The site on this VOC domain-containing protein from Mycolicibacterium posed a mixed chemical problem. Its strands and loops exposed hydrophobic side chains and backbone groups among many charged residues, mostly acidic, so a binder had to cover nonpolar surface while accommodating polar neighbours. All binding effects and structures described here were computed, not measured.

Target sequence: MPVAVDLRELTLFVSDVDATARFYEAIGLALFCIEEPEHPRHYDGELGLQLWPATARRPVSSVQLGFVVEDIPAAA

Starting antibody Fv: VH: QVQLKQSDAELVKPGASVKISCKASGYTFTGHFMHWVKQKPEQGLDWIGYILPGNGKTKYNEKFKDKVTLTADKSSSTASMHLNSLTSEDSAVYFCKRRGGGFDYWGQGTTLTVSS VL: DILMTQSHKFMSTSVGDRVSITCKASQDVLDSVAWYQQKPGRSPKVLIYSATNRHTGVPDRFTGSGSGTDFTLTISNVQSEDLTDYFCQQRLYPSLTFGVGTKLELK

Structure prediction before any mutation:
Amino acid sequence: MPVAVDLRELTLFVSDVDATARFYEAIGLALFCIEEPEHPRHYDGELGLQLWPATARRPVSSVQLGFVVEDIPAAA
Amino acid sequence: QVQLKQSDAELVKPGASVKISCKASGYTFTGHFMHWVKQKPEQGLDWIGYILPGNGKTKYNEKFKDKVTLTADKSSSTASMHLNSLTSEDSAVYFCKRRGGGFDYWGQGTTLTVSS
Amino acid sequence: DILMTQSHKFMSTSVGDRVSITCKASQDVLDSVAWYQQKPGRSPKVLIYSATNRHTGVPDRFTGSGSGTDFTLTISNVQSEDLTDYFCQQRLYPSLTFGVGTKLELK
């Protein structure tokens, strides 16, 4: 019996959460800004993506992500 | 092509519960938010909440958190909204919708009528 | 929670006119605003996203503008099929708030 594994969450630490969210929105992922009193401003998004501000203890993530885009609008 | 097909109209009595379904096709169901929206006749739109089917994460509008439960069945690519303790104020058209970047894909709507 | 205020529930216009529908957010929502058109008995249809970007297939007479808290949908050369309902929505925060809508009517 195969076990299905789904990615629950992928967290990226970035230098500018708003600009990075814009980037992912432009390639077709919806993200929402979360503002909570005890946490820095961050984004929660589709594919389980989260964007958090980098700190000295958690520096900018060094990753490369590839996406398969299934429904690109012709006018984009 | 993306399609969201909703279950048929419901006529129910006050106090009952109902489940409205939304079957998705034409995209990767697990990777995208499924939203639910309420519209009373000739009125505005109220966002109810979303579910991310891949991990089951939900977010509810505070206004609806005690009324609504959102679920998703990955094997059938079907999102469902469960409404409890129905009153006449719950009579409305309910839409499922998926957003893709700048695009919205809407179900056809499901009319719920709560009548004694 | 974020309110999206459309100050006019009804607006009168004539075919061929230019009309502007406004929407004010109760806090900064950047440019994360969409505009929808809804005809009776139909699902809403997105016209504008990210405040200024026309959705594919939307006629050039529909123009979105604004950022931050003040947003405008402008319809130039109004056509008879444009005499219907228009909603704004903020898409930045999870409340995903819709405006109450503006019905565009024949004068």

Binder residues are marked heavy or light and numbered sequentially along each chain, not by an antibody scheme. In the starting model, heavy F33 lay against target A30, F32, G45 and E46, while heavy H35 and Y50 and light P94 and L96 also gathered around target F32. Salt bridges linked the binder to target D6, R22, E25 and D44. Each candidate was made from, and compared with, the best design up to that point, called the parent sequence.

## Candidate 1

Light D31->N came out level with the parent sequence in the prediction. In CDR-L1, the aspartate had formed a salt bridge with target R22, whereas the neutral amide found no lasting partner. Elsewhere, heavy K57 gained a salt bridge to target E9, and heavy T28 lost its backbone hydrogen bond to target E70. The charge appeared dispensable, but the mutation was not kept.

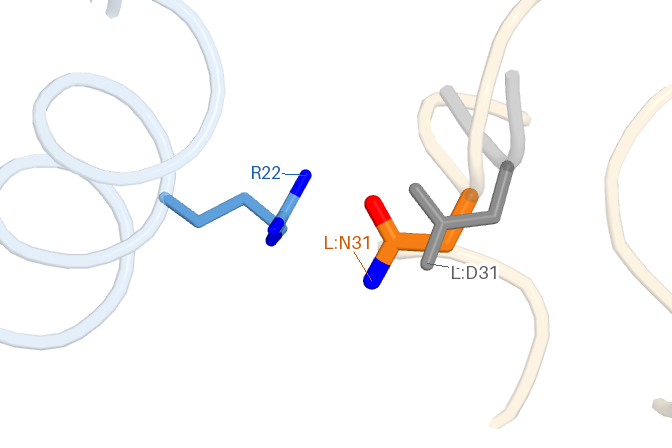
Light D31->N beside target R22, with the old side chain gray, the new one orange and the target blue. Only one of the repeated predictions is pictured each time, with dashes for its possible hydrogen bonds; some don't hold up in repeat predictions, and the text doesn't count them.

## Candidate 2

Heavy H32->N + heavy G54->K was about equal by the score and was set aside. The CDR-H1 asparagine preserved histidine's hydrogen bond and packing with target E46. In CDR-H2, where glycine had only grazed target D6, lysine formed a salt bridge with it, hydrogen-bonded to the target L7 backbone and lay against target R8 and L47. Heavy K74 lost its own bridge to target D6 and heavy T28 its bond to target E70, so gains and losses may have cancelled.

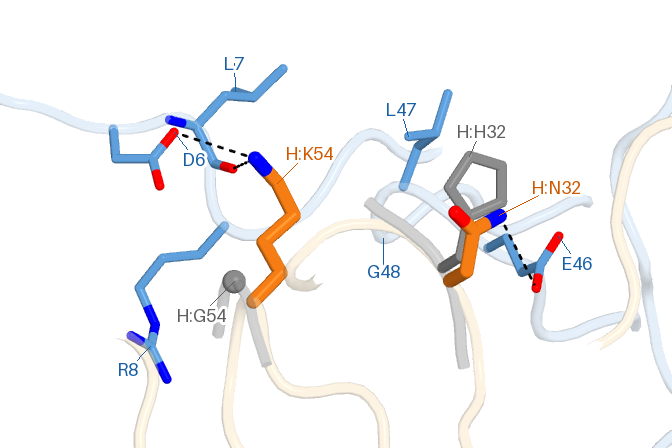
Heavy H32->N + heavy G54->K with target D6, L7, R8, E46, L47 and G48.

## Candidate 3

For light S32->H + light Y93->R, the prediction was essentially a tie, and the parent sequence stood. Light position 32 exchanged a faint contact with target R22 for one with target E25. In CDR-L3, arginine retained tyrosine's packing on target C33 and E35, replacing hydrogen bonds to target E35 and R41 with a salt bridge to that glutamate. Light L92 slipped off target Y43.

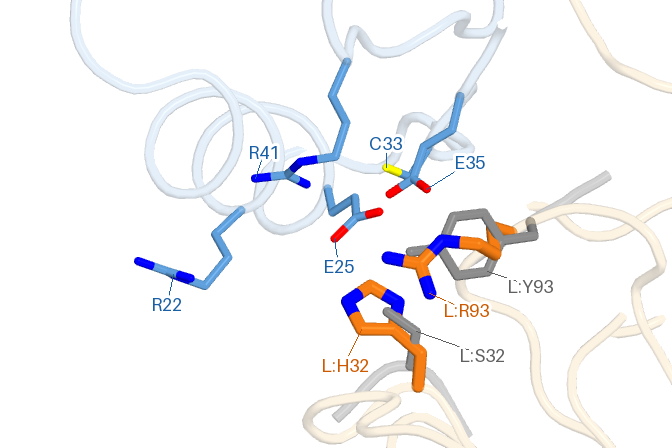
Light S32->H + light Y93->R with target R22, E25, C33, E35 and R41.

## Candidate 4

Light Y93->I was inferior by the score and was dropped. The tyrosine had engaged target C33, E35 and R41, but the mutant could not be placed reliably, leaving its contacts unknown. Since arginine had been tolerated, a short, beta-branched side chain may have lacked the reach or shape for this position.

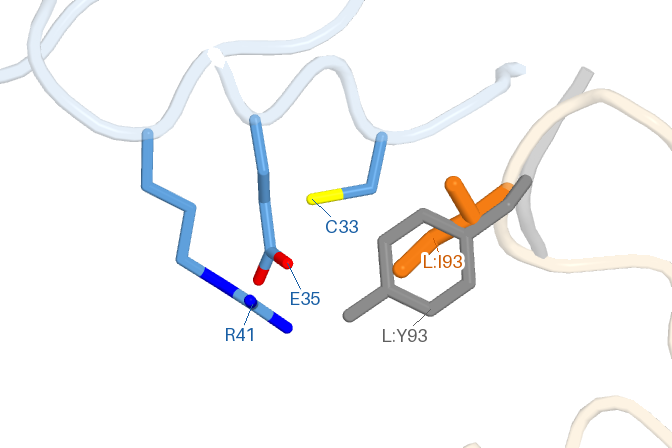
Light Y93->I with target C33, E35 and R41.

## Candidate 5

Heavy G31->S + heavy F103->I left the score about where it was, and neither was retained. Serine kept the CDR-H1 backbone hydrogen bond to target L47, an interaction that needs no particular side chain. In CDR-H3, isoleucine took over the ring's packing against target P73. A salt bridge also appeared between heavy R98 and target D71, without evident net benefit.

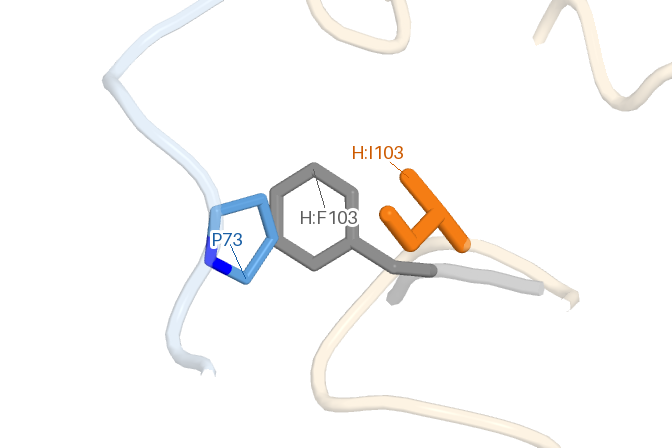
Heavy F103->I beside target P73.

## Candidate 6

The prediction put heavy Y105->I + light L96->I on a par with the parent sequence, which stayed in place. Light I96 rested on target F32 as its isomer leucine had. In CDR-H3, the tyrosine's hydrogen bond to target D71 disappeared, along with the packing of heavy F103 on target P73, suggesting that this edge of the interface contributed little.

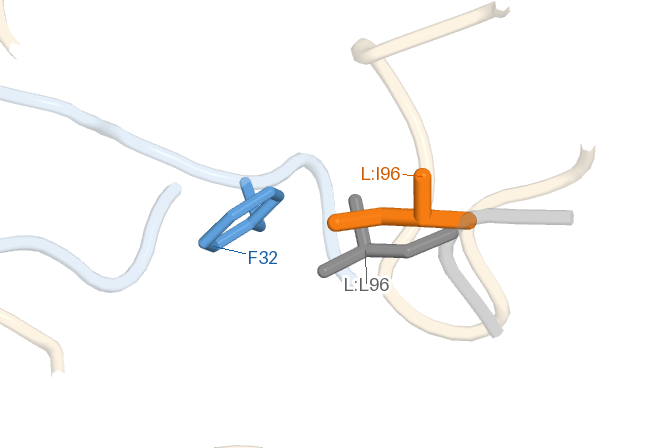
Light L96->I beside target F32.

## Candidate 7

Heavy F33->I + light Y93->V came out far behind in the prediction and was discarded. The CDR-H1 phenylalanine had covered target A30, F32, G45 and E46, and the CDR-L3 tyrosine had covered target C33 and E35. With both rings replaced by smaller branched groups, no trustworthy binding geometry emerged. Lost packing was a plausible cause, though the damage could not be divided between the mutations.

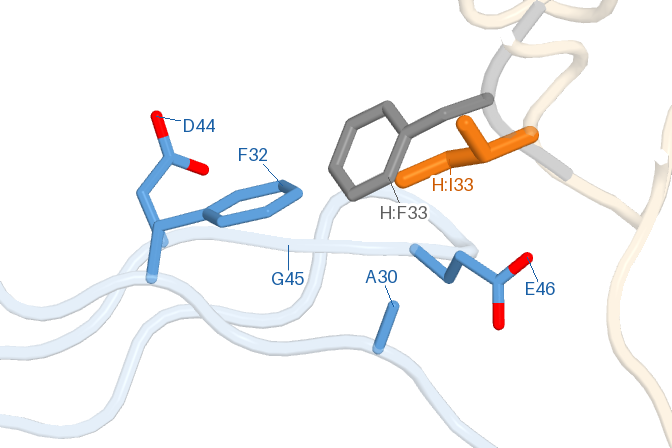
Heavy F33->I with target A30, F32, D44, G45 and E46.

## Candidate 8

Heavy F103->W + heavy Y105->T was neither superior nor inferior by the score, so the parent sequence remained. Although larger than phenylalanine, which had packed on target P73, tryptophan only brushed target D71 and P73. Threonine did not preserve tyrosine's hydrogen bond to target D71. Again, this end of CDR-H3 loosened at no apparent cost.

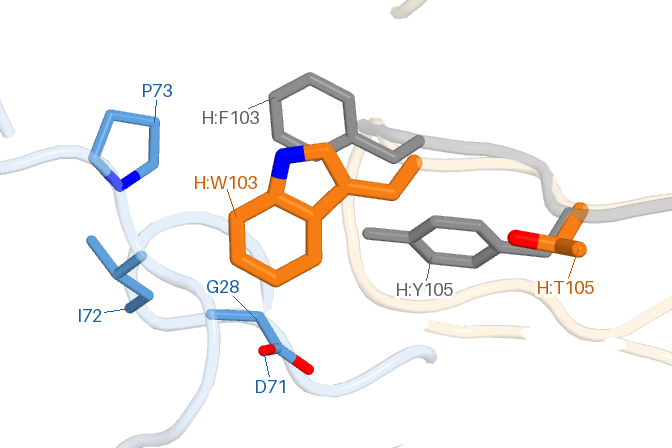
Heavy F103->W + heavy Y105->T with target G28, D71, I72 and P73.

## Candidate 9

With heavy G101->M + light L30->V, the prediction hardly moved, and the pair was not adopted. Methionine in CDR-H3 traded glycine's backbone hydrogen bond to target G28 for packing on the same residue. The shorter valine in CDR-L1 left target D18 and merely skimmed target R22. Light L92 also lost its packing on target Y43, and light Y93 its hydrogen bond to target E35. The contacts did not explain why these losses were tolerated.

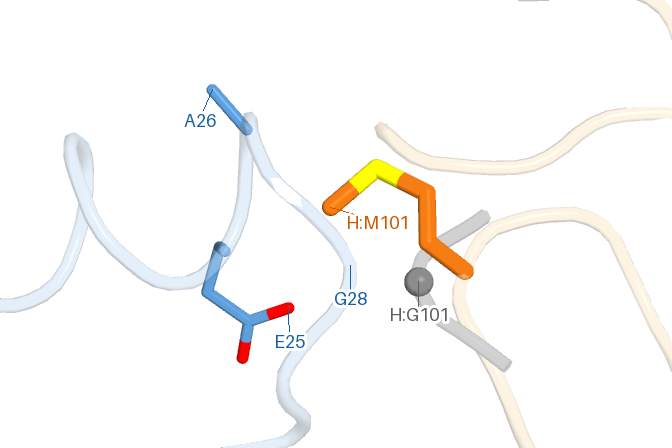
Heavy G101->M with target E25, A26 and G28.

## Candidate 10

Heavy Y105->F + light Y93->F roughly matched the parent sequence by the score and did not replace it. Removing the hydroxyls cost the hydrogen bonds from heavy position 105 to target D71 and from light position 93 to target E35 and R41. Light F93 still lay against target C33 and E35, which suggested that packing mattered more there than hydrogen bonding.

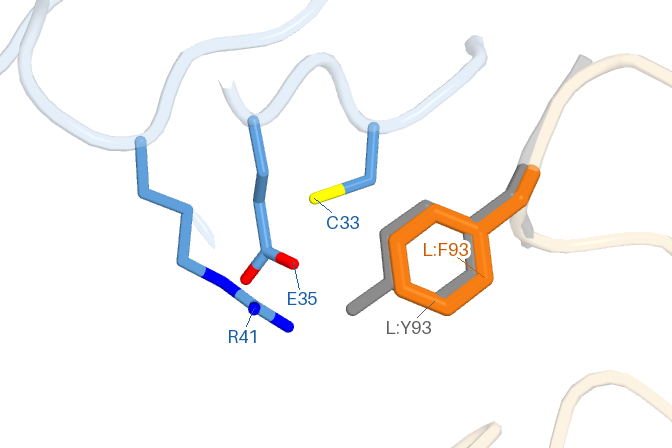
Light Y93->F with target C33, E35 and R41.

## Candidate 11

Heavy K57->N finished about even in the prediction and was not carried forward. The CDR-H2 lysine had formed a salt bridge with target D44, while the shorter, neutral asparagine scarcely reached target R8. The bridge may have been worth little, as is common when water competes for the charges.

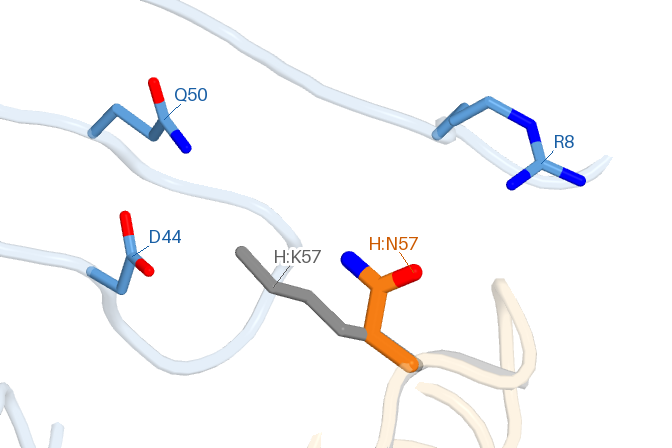
Heavy K57->N with target R8, D44 and Q50.

## Candidate 12

By the score, heavy G31->F + heavy K57->T was comparable to the parent sequence, which was retained. Phenylalanine kept the backbone hydrogen bond to target L47 and added packing against that leucine. Threonine gave up the salt bridge to target D44, and heavy T28 lost its bond to target E70. The added nonpolar contact was perhaps either minor or offset by these losses.

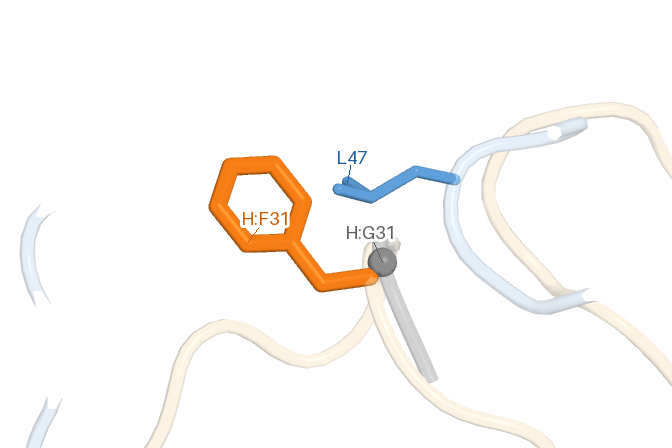
Heavy G31->F beside target L47.

## Candidate 13

Heavy N55->F + heavy Y105->H came out ahead in the prediction and became the parent sequence. The CDR-H2 asparagine had packed on and hydrogen-bonded with target R8. Phenylalanine gave up those bonds but spread across target R8, L47 and G48, where a ring could cover the leucine and arginine's aliphatic stem. Histidine lost the tyrosine's bond to target D71 and made no stable contact in return. The new ring was therefore the likelier source of the gain, although neither mutation was tested alone.

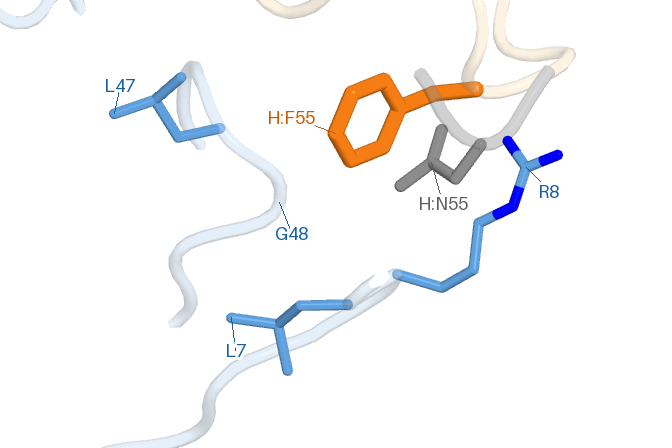
Heavy N55->F with target L7, R8, L47 and G48.

## Candidate 14

Heavy K57->R tied with the new parent sequence in the prediction and was left out. Arginine kept the salt bridge to target D44, added one to target E9 and hydrogen-bonded to the target R8 backbone. Heavy T28 also gained a hydrogen bond to target E70. Extra polar contacts at heavy position 57 seemed to matter as little as their removal had, possibly because desolvation consumed the benefit.

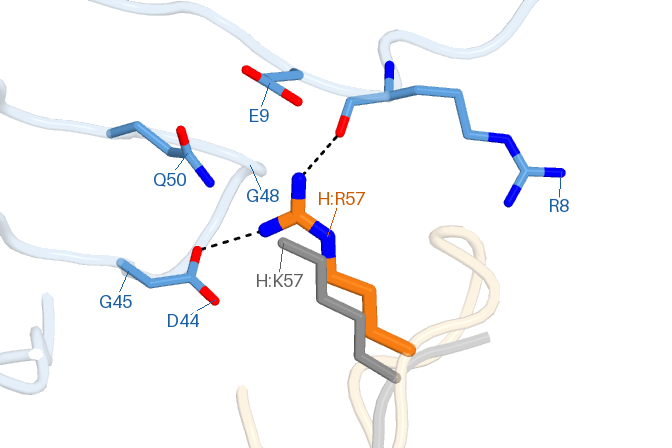
Heavy K57->R with target R8, E9, D44, G45, G48 and Q50.

## Candidate 15

Heavy Y50->V was superior by the score and was carried forward. This CDR-H2 position packed on target F32 both before and after, and heavy T28 gained a hydrogen bond to target E70. The improvement belonged to this mutation, but the contacts did not clearly explain it. A compact nonpolar group may have fitted better than tyrosine among the side chains surrounding the target's ring.

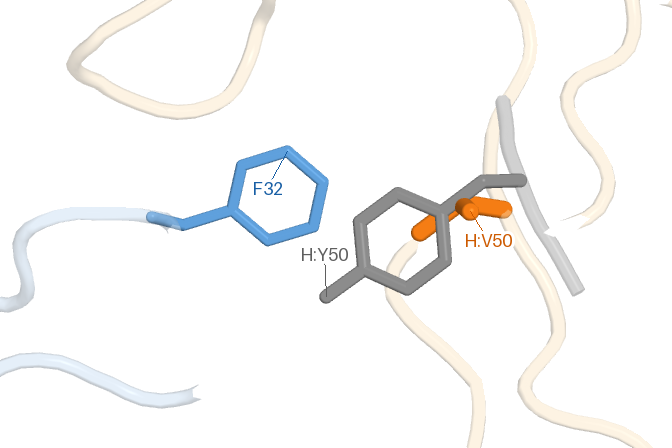
Heavy Y50->V beside target F32.

## Candidate 16

The prediction placed heavy G54->N + heavy R99->F ahead, and both entered the parent sequence. Asparagine made glancing contact with target D6 and L7, where glycine had held none steadily. In CDR-H3, phenylalanine gave up arginine's salt bridge to target E25 but stayed against target A30, and heavy F103 gained packing on target G28. A ring may have suited this small nonpolar patch better than a charge, though the mutations' effects were not separated.

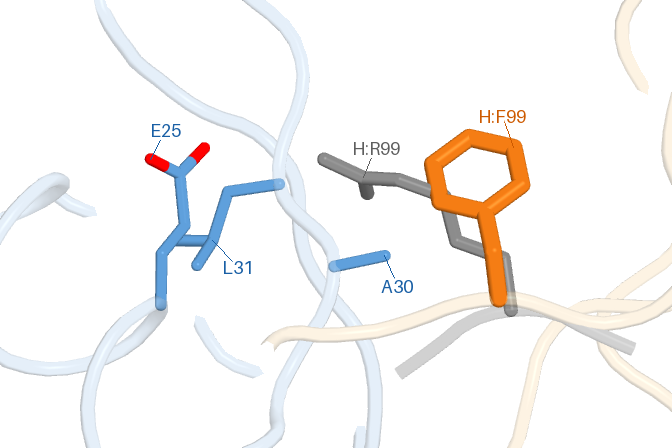
Heavy R99->F with target E25, A30 and L31.

## Candidate 17

Heavy R98->E + light P94->E was far inferior by the score and was rejected. In CDR-H3, an arginine that had only grazed target G28 became a carboxylate near target E46. In CDR-L3, glutamate kept proline's packing on target F32 but sat close to target D44. Heavy F99 gained contact with target F32 as heavy V50 lost it, light L30 left target D18, and light Y93 lost its bond to target R41. Charge repulsion at either site was a likely cause, perhaps compounded by losing proline's rigidity.

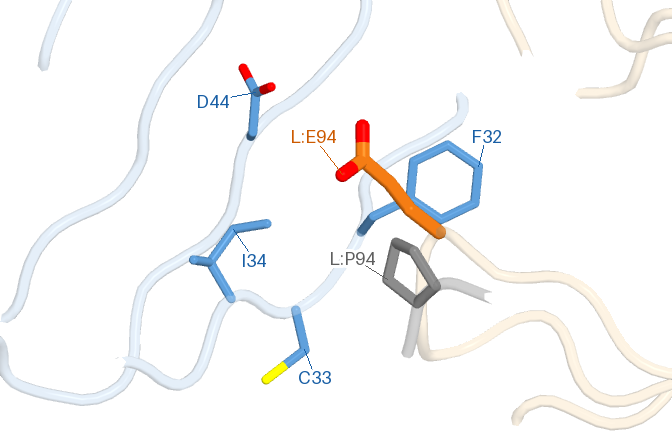
Light P94->E with target F32, C33, I34 and D44.

## The resulting design

The best design came from candidate 16 and carried heavy Y50->V + G54->N + N55->F + R99->F + Y105->H, with the light chain unchanged. It came out far ahead of the start in the prediction, and its interface was modelled with moderate confidence.

Final sequence: VH: QVQLKQSDAELVKPGASVKISCKASGYTFTGHFMHWVKQKPEQGLDWIGVILPNFGKTKYNEKFKDKVTLTADKSSSTASMHLNSLTSEDSAVYFCKRFGGGFDHWGQGTTLTVSS VL: DILMTQSHKFMSTSVGDRVSITCKASQDVLDSVAWYQQKPGRSPKVLIYSATNRHTGVPDRFTGSGSGTDFTLTISNVQSEDLTDYFCQQRLYPSLTFGVGTKLELK

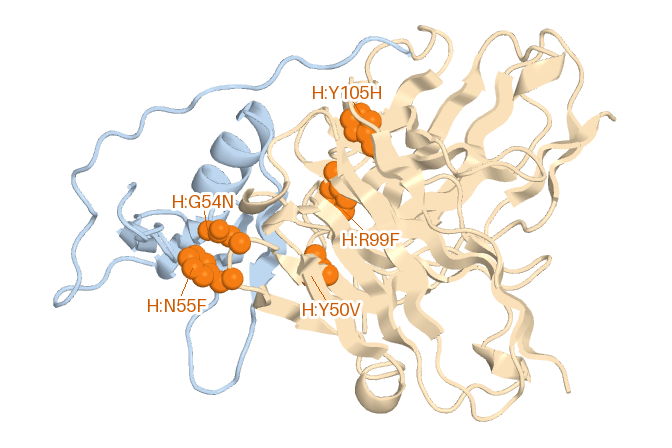
The whole final complex, with the target pale blue, the binder pale orange and side chains that differ from the start as orange spheres.

## What the target wanted

The predictions favored nonpolar coverage of target A30 and F32, supplied by aromatic heavy F33 and F99, compact heavy V50 and light P94. They also favored a design with a ring at heavy position 55, which finally lay against target D6, L7 and R8. Of the retained mutations, only the valine was tested alone. Light position 93 appeared to need an aromatic or long side chain that could pack on target C33 and E35.

Around this core, the favored design kept backbone hydrogen bonds from heavy G31 to target L47 and from light L92 to target C33, plus a polar side chain at heavy position 32 for target E46. The salt bridges of light D31 and heavy K57 seemed optional, and heavy positions 103 and 105 accepted varied side chains. Adding polar contacts was not enough to bring a predicted gain.

The predictions disfavored a short, beta-branched residue at light position 93, especially alongside loss of the heavy F33 ring. They also strongly disfavored the pair of acidic side chains at heavy position 98 and light position 94, facing target E46 and D44.